Swapping residues in a nanobody against a streptococcal helix-turn-helix protein

The target is a helix-turn-helix domain-containing protein from Streptococcus: MQDNYTTKGKHLTIDSRRLIERWKKGKSNREIASLLGKDPQTIYTEIKRGTVRKCLGKGRFKEVYSADYAQQSYENNRKRSVKKSRL

The starting nanobody, numbered sequentially along its chain: QVQLVESGGGPVEAGGSLRLSCAASGRTSGLSVMAWFRQAPGKEREFLSVLRWSGGSTSIADSVKGRFTMSRDPAKITVYLQMNGLKPEDTAVYYCAALALSYDYYSGRRSGNFDWGQGTQVTVSS

Backbone model:
């Protein structure tokens, strides 16, 4: 029994996130969604999850999608479960 | 489901070249992308390159840019990874992946999941 069985179409793997990371540099969210066969909202939510500010040096920053960060954030949210002491 | 058969791996001396092939068959009519990944022992799977099936454009990871090139033969539904200037750190199992999309009548969208080949071992000796 798969934990993500009922949401399989919206669930992104680390491998898909690597493709998003590569494509975000030059493709729209809609185009990425089309290529991956995902709903555009799913891609939008994923980009929000995985975008970080990266220091470029000399006081410069830019927002960059990171597949590693996105995957870790996703996994952390999945680990966030009802605690045994929660009432 | 897309069936993928990789070939072309094997031992090679440092500085050498190999060309990997990945032939796709099965439900290929909705093929959207094909990609190459690799996995060295004890490491996570690493993205190498992706090819958009419509039009054949490619992107390659910065770590191998200038040494590795991805291409295709659309008549054979086959992609290639040309690997030049091989180094011992390129030793890994190389995987082909494909995403084919099919129409989901109820949602009105095209969807699919990645299919993976079995992998082909590349071993670069110093």
């Amino acid at each position: 029994m798969q934990d993500n069985y009922t949401t399989k179409g919206k669930h992104l793997t680390i491998d898909s996130r690597r493709l998003i990371e590569r494509w975000k540099k030059g493709k729209s969210n809609r185009e990425i969604a089309s290529l991956l066969g995902k709903d555009p909202q799913t891609i939008y939510t994923e980009i929000k999850r995985g975008t970080v500010r990266k220091c470029l040096g000399k006081g410069r920053f830019k927002e960059v999608y990171s597949a590693d960060y996105a995957q870790q954030s996703y996994e952390n949210n999945r680990k966030r479960s009802v605690k045994k002491s929660r009432l | 489901q897309v069936q993928l058969v990789e070939s072309g791996g094997g031992p090679v001396e440092a500085g050498g070249s190999l060309r990997l092939s990945c032939a796709a068959s099965g439900r290929t009519s909705g093929l959207s992308v094909m990609a190459w990944f690799r996995q060295a022992p004890g490491k996570e799977r690493e993205f190498l390159s992706v090819l958009r099936w419509s039009g054949g454009s490619t992107s390659i990871a910065d770590s191998v840019k200038g040494r590795f090139t991805m291409s295709r033969d659309p008549a054979k539904i086959t992609v290639y990874l040309q690997m030049n200037g091989l180094k011992p750190e390129d030793t890994a199992v190389y995987y082909c992946a494909a995403l084919a999309l099919s129409y989901d009548y109820y949602s009105g969208r095209r969807s699919g999941n990645f299919d993976w080949g079995q992998g082909t071992q590349v071993t670069v000796s110093s």

All structures and binding changes here are computed predictions, not observations.

The first mutant, with Val33Ile in CDR1 and Ser107Tyr in CDR3, is predicted to bind on par with the starting design, our initial reference. Ile33 rests against the target's Trp23 just as valine does, and Tyr107 reaches the target's Lys10 where serine has no steady partner. The added contact brings no evident benefit, and neither swap is kept.

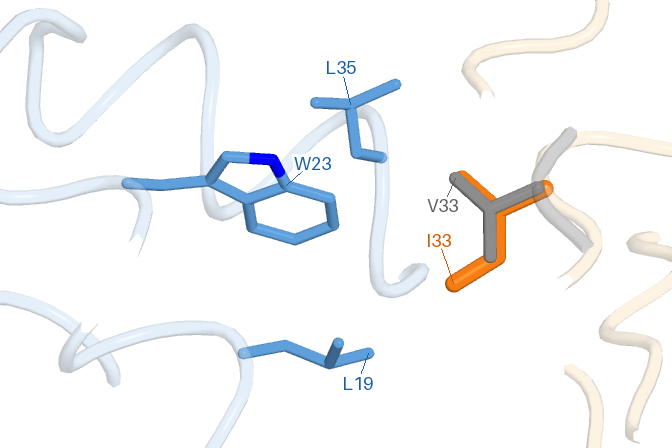
Val33Ile near the target's Leu19, Trp23 and Leu35, with the old side chain gray, the new one orange and target residues blue. Only one of the repeated predictions is pictured each time, with dashes for its possible hydrogen bonds; a bond that most other predictions lack is treated as absent in the text.

What Ser32Tyr and Ser111Glu produce is much weaker predicted binding. In the reference, Ser32 in CDR1 hydrogen-bonds to the backbone of the target's Leu35, and Ser111 in CDR3 grazes the target's Gly37. The mutant cannot be placed reliably on the target. A tyrosine may be too large to stand in for that serine, though the glutamate could also be responsible.

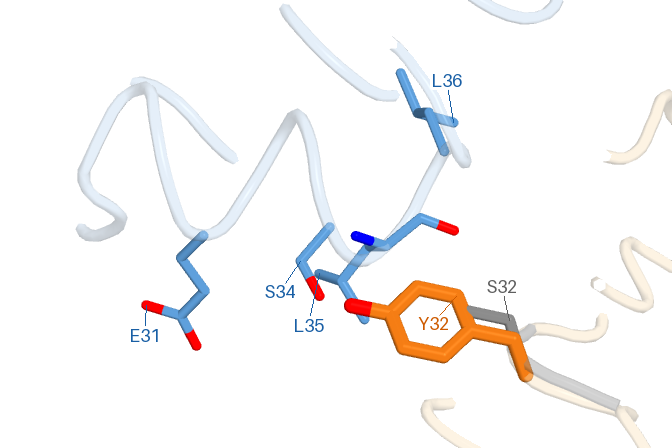
Ser32Tyr, laid onto the reference pose, with the target's Glu31, Ser34, Leu35 and Leu36.

Once Val50Ile and Leu101Tyr are introduced, the nanobody is expected to be a far weaker binder. Val50 in CDR2 normally nestles against the target's Leu19 and Trp23, while Leu101 in CDR3 lies on the target's Gly37. Both swaps add bulk, so crowding is plausible, but the modelled arrangement is too uncertain to show it.

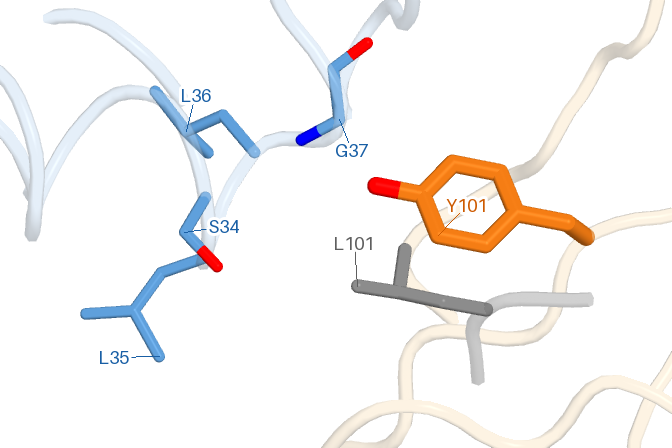
Leu101Tyr beside target residues Ser34 to Gly37.

Ser59Thr and Phe114Met make predicted binding weaker. In CDR2, Thr59 keeps serine's contact with the target's Arg22. In CDR3, Phe114 covers the target's Leu19 and Leu36, whereas methionine only brushes its Ser16 and Leu19. The thinner hydrophobic packing may outweigh a new salt bridge from the binder's Asp62 to the target's Lys25.

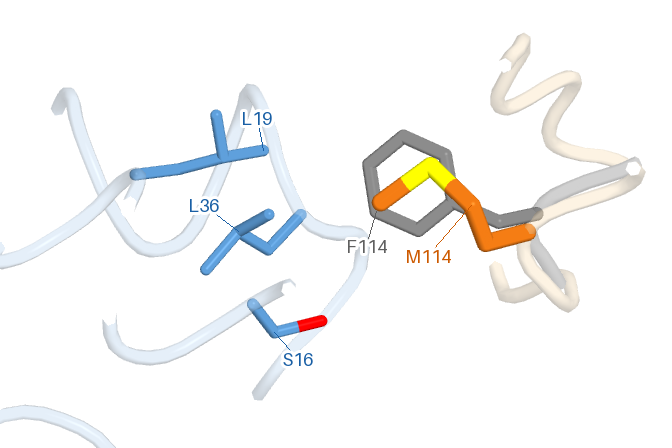
Phe114Met with the target's Ser16, Leu19 and Leu36.

The computed verdict on Leu101Ser with Phe114Met is reduced binding. Serine removes most of the side chain lying on the target's Gly37, and methionine again replaces the ring against its Leu19 and Leu36. No dependable binding geometry emerges. Phe114Met has now appeared in two mutants predicted to be weaker, which casts suspicion on it without isolating it.

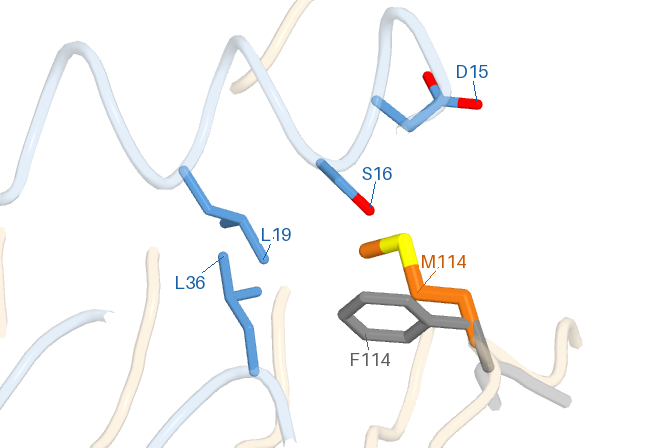
Phe114Met with the target's Asp15, Ser16, Leu19 and Leu36.

With Leu101Ala and Asn113Thr in CDR3, the nanobody is modelled as a much poorer binder than the reference. Alanine has little to offer the target's Gly37 in place of leucine, and Asn113 only skims the target's Lys8 to begin with. The mutant's position on the target is uncertain, so the size of the drop goes unexplained.

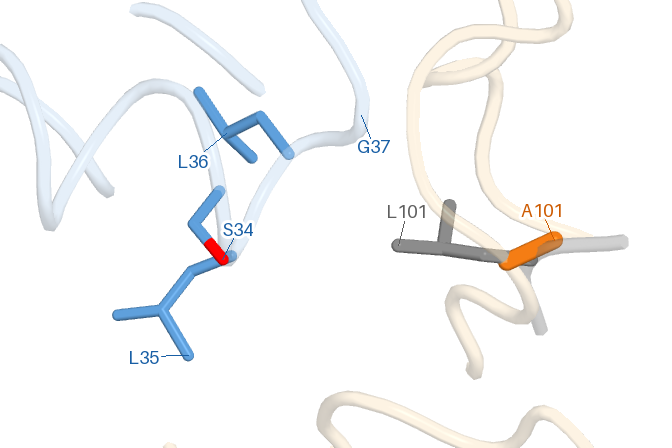
Leu101Ala, laid onto the reference pose, with target residues Ser34 to Gly37.

The Ser111Asn and Asn113Gln mutant is expected to bind far more weakly than the reference. The original residues make only glancing contact with the target's Gly37 and Lys8, respectively, yet these mild swaps leave no trustworthy model of the complex. Perhaps this stretch matters for the shape of CDR3, which contacts alone would not reveal.

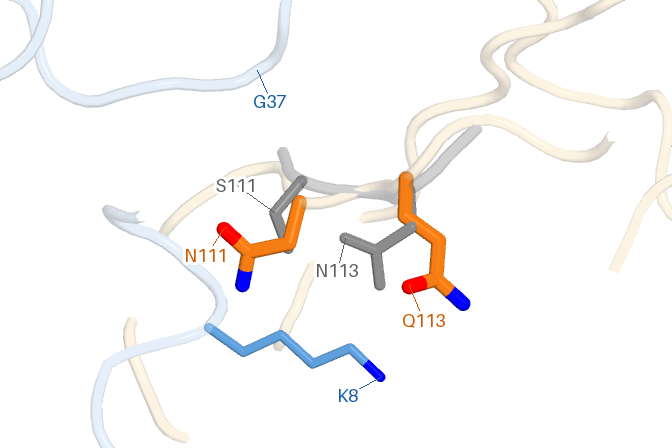
Ser111Asn and Asn113Gln, laid onto the reference pose, with the target's Lys8 and Gly37.

What Leu99Ile and Ser102Arg produce in CDR3 is much tighter predicted binding. Ile99 sits on the target's Leu36 as leucine does, and position 102 has no steady partner before or after. The gains lie further along the loop, where the Gly112 backbone and Asn113 now hydrogen-bond to the target's Lys38. The binder's Phe114 trades the target's Leu36 for Asp15, and its Leu101 eases off the target's Gly37. The swaps seem to reseat CDR3, though neither can be credited alone. Both are carried forward in the new reference.

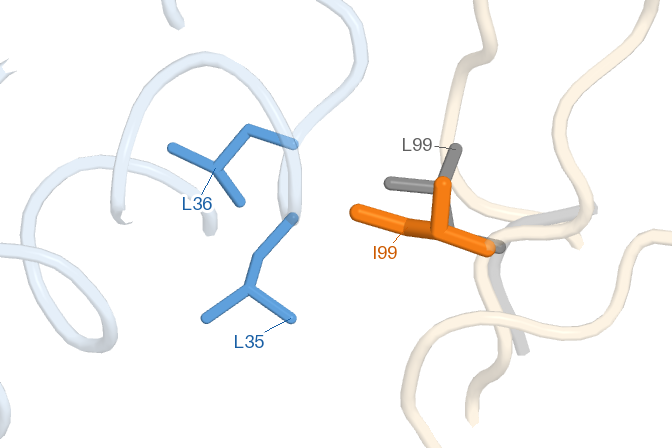
Leu99Ile with the target's Leu35 and Leu36.

Once Ser32Val and Asn113Trp are introduced, the nanobody becomes a far weaker binder in the prediction. Valine lacks the hydroxyl that Ser32 offers the backbone of the target's Leu35, and tryptophan replaces the small amide at the position bonding to the target's Lys38. Losing either hydrogen bond could be costly, but the mutant's placement is too doubtful to tell.

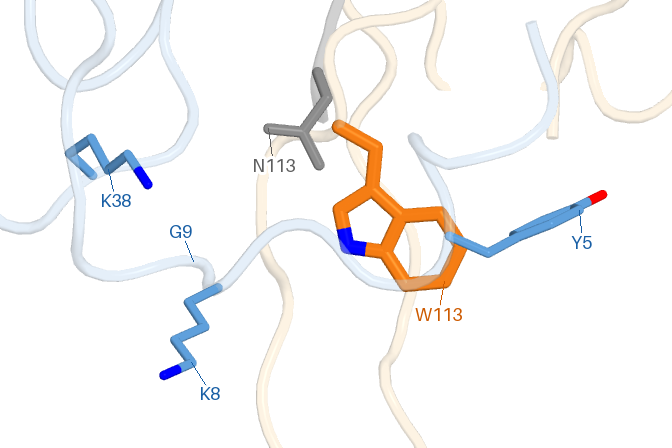
Asn113Trp with the target's Tyr5, Lys8, Gly9 and Lys38.

Val50Tyr and Arg110Leu make predicted binding much weaker. Tyr50 keeps valine's contacts with the target's Leu19 and Trp23 and even hydrogen-bonds to the latter, while CDR3 position 110 still just grazes the target's Gly37. In the framework, Asp62 loses its salt bridge to the target's Arg22, and Glu44 gains one to the target's Arg18. The larger ring may shift the whole binding face, at a price the new bonds do not repay.

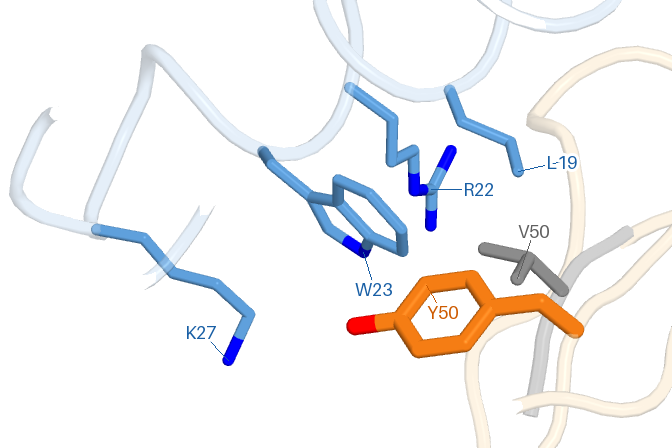
Val50Tyr with the target's Leu19, Arg22, Trp23 and Lys27.

The computed verdict on Leu101Ile with Gly112Lys is reduced binding. Ile101 presses more firmly on the target's Gly37 than leucine does, but Lys112 gives up glycine's backbone bond to the target's Lys38 and lies against its Asn4 instead. The binder's Asn113 also lets go of Lys38, and its Arg52 loses a salt bridge to the target's Glu31. Glycine permits backbone shapes that other residues resist, and this loop may need one.

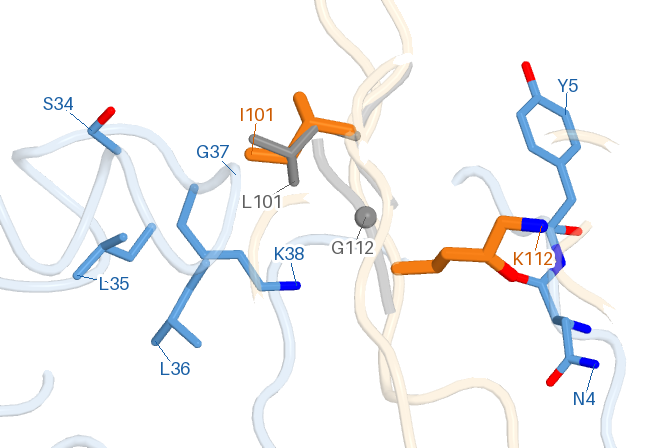
Gly112Lys and Leu101Ile, with the reference laid onto the mutant's pose, near the target's Asn4, Tyr5 and Ser34 to Lys38.

Ile99Met and Leu101Val together give what is predicted to be a much poorer binder. Met99 keeps isoleucine's contact with the target's Leu36, and both Val101 and the binder's Arg110 settle onto the target's Gly37, but the binder's Asn113 loses its bond to the target's Lys38. Extra packing on Gly37 seems a poor substitute for that bond.

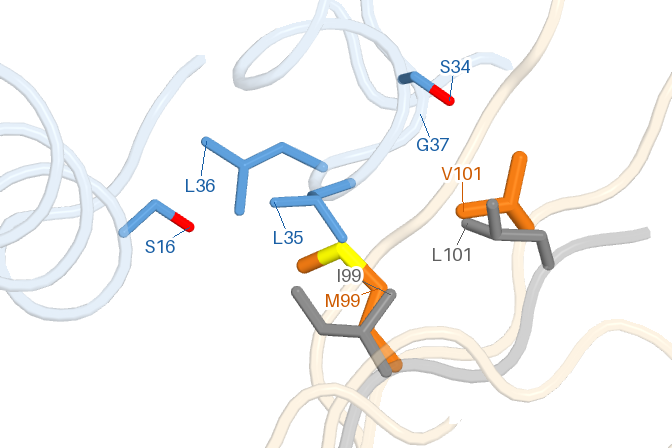
Ile99Met and Leu101Val with the target's Ser16 and Ser34 to Gly37.

The Arg52Glu and Ser111Val mutant is predicted to bind more strongly than the reference. Arg52 in CDR2 pairs with the target's Glu31 but also sits close to the target's Lys27, another positive charge. Glutamate turns that repulsion into a salt bridge and stays against the target's Leu35. Val111 skims the target's Gly37 much as serine does, so the charge reversal is the likelier, though unproven, cause. This mutant becomes the reference.

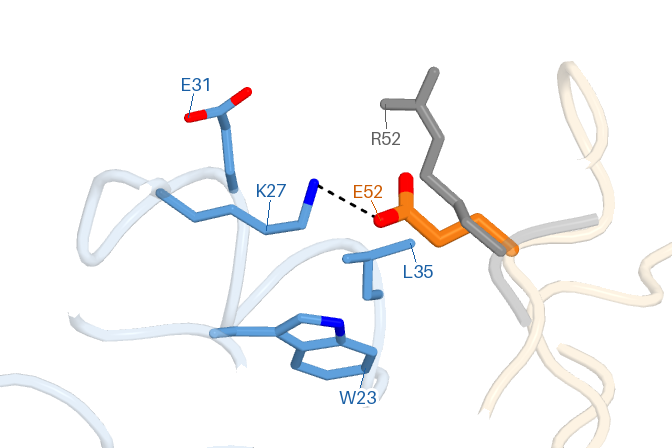
Arg52Glu with the target's Trp23, Lys27, Glu31 and Leu35.

What Glu52Met and Phe114Leu produce is essentially unaltered predicted binding. Met52 forgoes the salt bridge but lies along the target's Lys27 and Leu35, which suggests that escaping repulsion matters more than pairing charges. Leu114 keeps phenylalanine's contacts with the target's Asp15 and Ser16, though not Leu19. The swaps could be offsetting each other, and neither is kept.

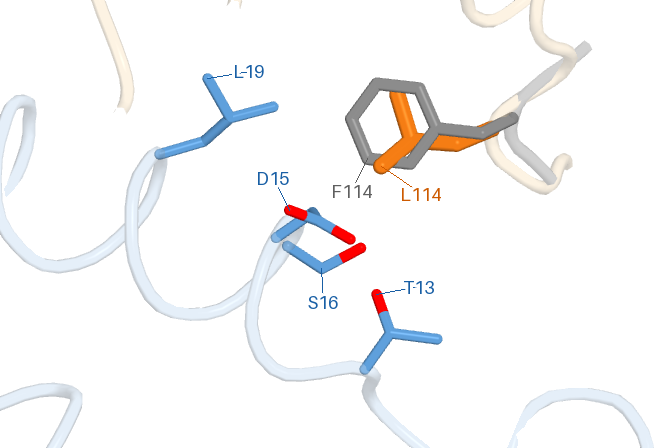
Phe114Leu with the target's Thr13, Asp15, Ser16 and Leu19.

Once Leu101Tyr and Gly112Asn are introduced, the nanobody is expected to be a weaker binder. Tyr101 leans on the target's Gly37, which leucine only brushes. Asn112 hydrogen-bonds to the target's Lys38, but glycine's backbone bond to Gly37 is gone. The binder's Arg109 and Asn113 also release the target's Asp39 and Lys38, respectively. Although the binder's Ser59 closes on the target's Arg22, the loosened CDR3 probably counts for more.

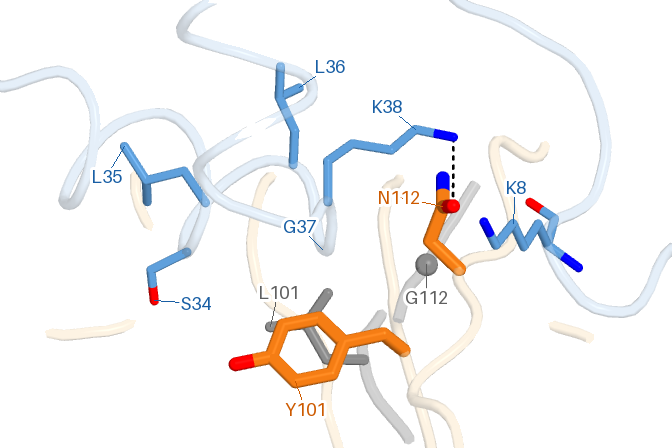
Gly112Asn and Leu101Tyr with the target's Lys8 and Ser34 to Lys38.

Arg110Trp and Phe114Lys make predicted binding weaker. Trp110, like arginine, hardly meets the target's Gly37 and Lys38. Lys114 hydrogen-bonds to the target's Thr13 and Ser16 instead of packing against its helix, and the binder's Gly112 and Asn113 both lose hold of Lys38. A nonpolar side chain at 114 may help anchor the neighboring loop.

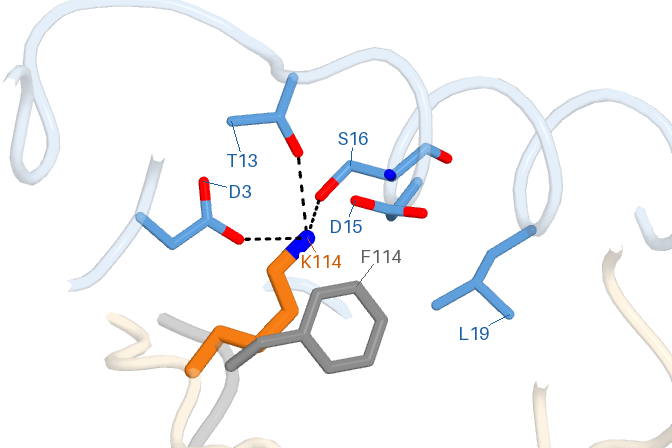
Phe114Lys with the target's Asp3, Thr13, Asp15, Ser16 and Leu19.

The computed verdict on Ser59Thr with Gly112Asn is reduced binding. Thr59 makes fuller contact with the target's Arg22 than serine does. Asn112 bonds to the backbone of the target's Leu36, in place of glycine's backbone bonds to Gly37 and Lys38, and the binder's Arg109 again leaves the target's Asp39. The repeated loss points toward the glycine swap.

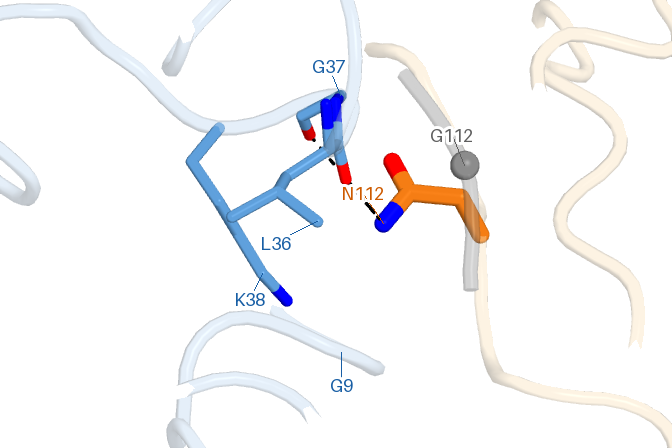
Gly112Asn with the target's Gly9, Leu36, Gly37 and Lys38.

With Ser59Glu and Gly112Leu, the nanobody is predicted to be a far poorer binder than the reference. Glutamate might seem suited to the target's Arg22, which Ser59 brushes, but leucine adds bulk where Gly112 approaches the target's Gly37 and Lys38. The complex cannot be modelled reliably, though the outcome agrees with the other replacements of this glycine.

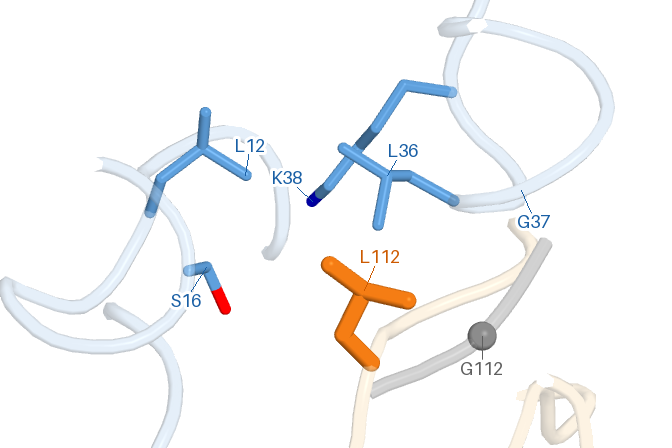
Gly112Leu with the target's Leu12, Ser16, Leu36, Gly37 and Lys38.

The Val33Thr and Phe114Gly mutant is expected to bind far more weakly than the reference. Threonine puts a hydroxyl where Val33 meets the target's Trp23 and Leu35, and glycine removes the ring resting on its Asp15, Ser16 and Leu19. No convincing pose results, plausibly because both swaps take away hydrophobic surface.

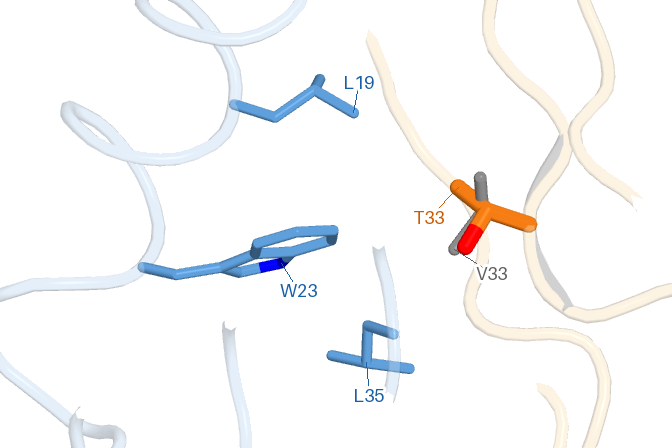
Val33Thr, laid onto the reference pose, with the target's Leu19, Trp23 and Leu35.

The best design carries Arg52Glu, Leu99Ile, Ser102Arg and Ser111Val. It has a confidently modelled interface and is predicted to bind far better than the start: QVQLVESGGGPVEAGGSLRLSCAASGRTSGLSVMAWFRQAPGKEREFLSVLEWSGGSTSIADSVKGRFTMSRDPAKITVYLQMNGLKPEDTAVYYCAAIALRYDYYSGRRVGNFDWGQGTQVTVSS

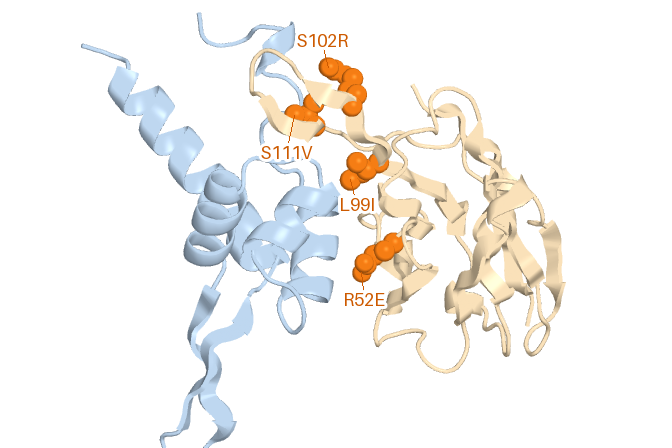
The final complex, with the target pale blue, the binder pale orange and side chains that differ from the start as orange spheres.

The predictions favor a binder that covers the target's helical Leu19, Trp23, Leu35 and Leu36 with closely fitting nonpolar side chains. On the nanobody, that means valine or isoleucine at 33, valine at 50, isoleucine at 99, and phenylalanine or perhaps leucine at 114, with a small hydrogen-bonding serine at 32. Position 52 does better with glutamate or methionine than with a positive charge beside the target's Lys27.

The framework contributes throughout, although its residues are never swapped. Phe37, Trp116 and a salt-bridging Arg45 meet the target's Asp15, Phe47 lies across the target's Arg18, Leu19 and Arg22, and Asp62 pairs with that Arg22.

The target's Gly37 to Asp39 loop appears to want the nanobody's Gly112 for close backbone bonds, Asn113 for Lys38 and Arg109 for Asp39. Since swaps always come in pairs, single-position lessons remain inferences, but the predictions argue against any side chain at 112, replacing Ser32, Leu101 or Asn113, extra bulk at 50, and a charged or tiny residue at 114.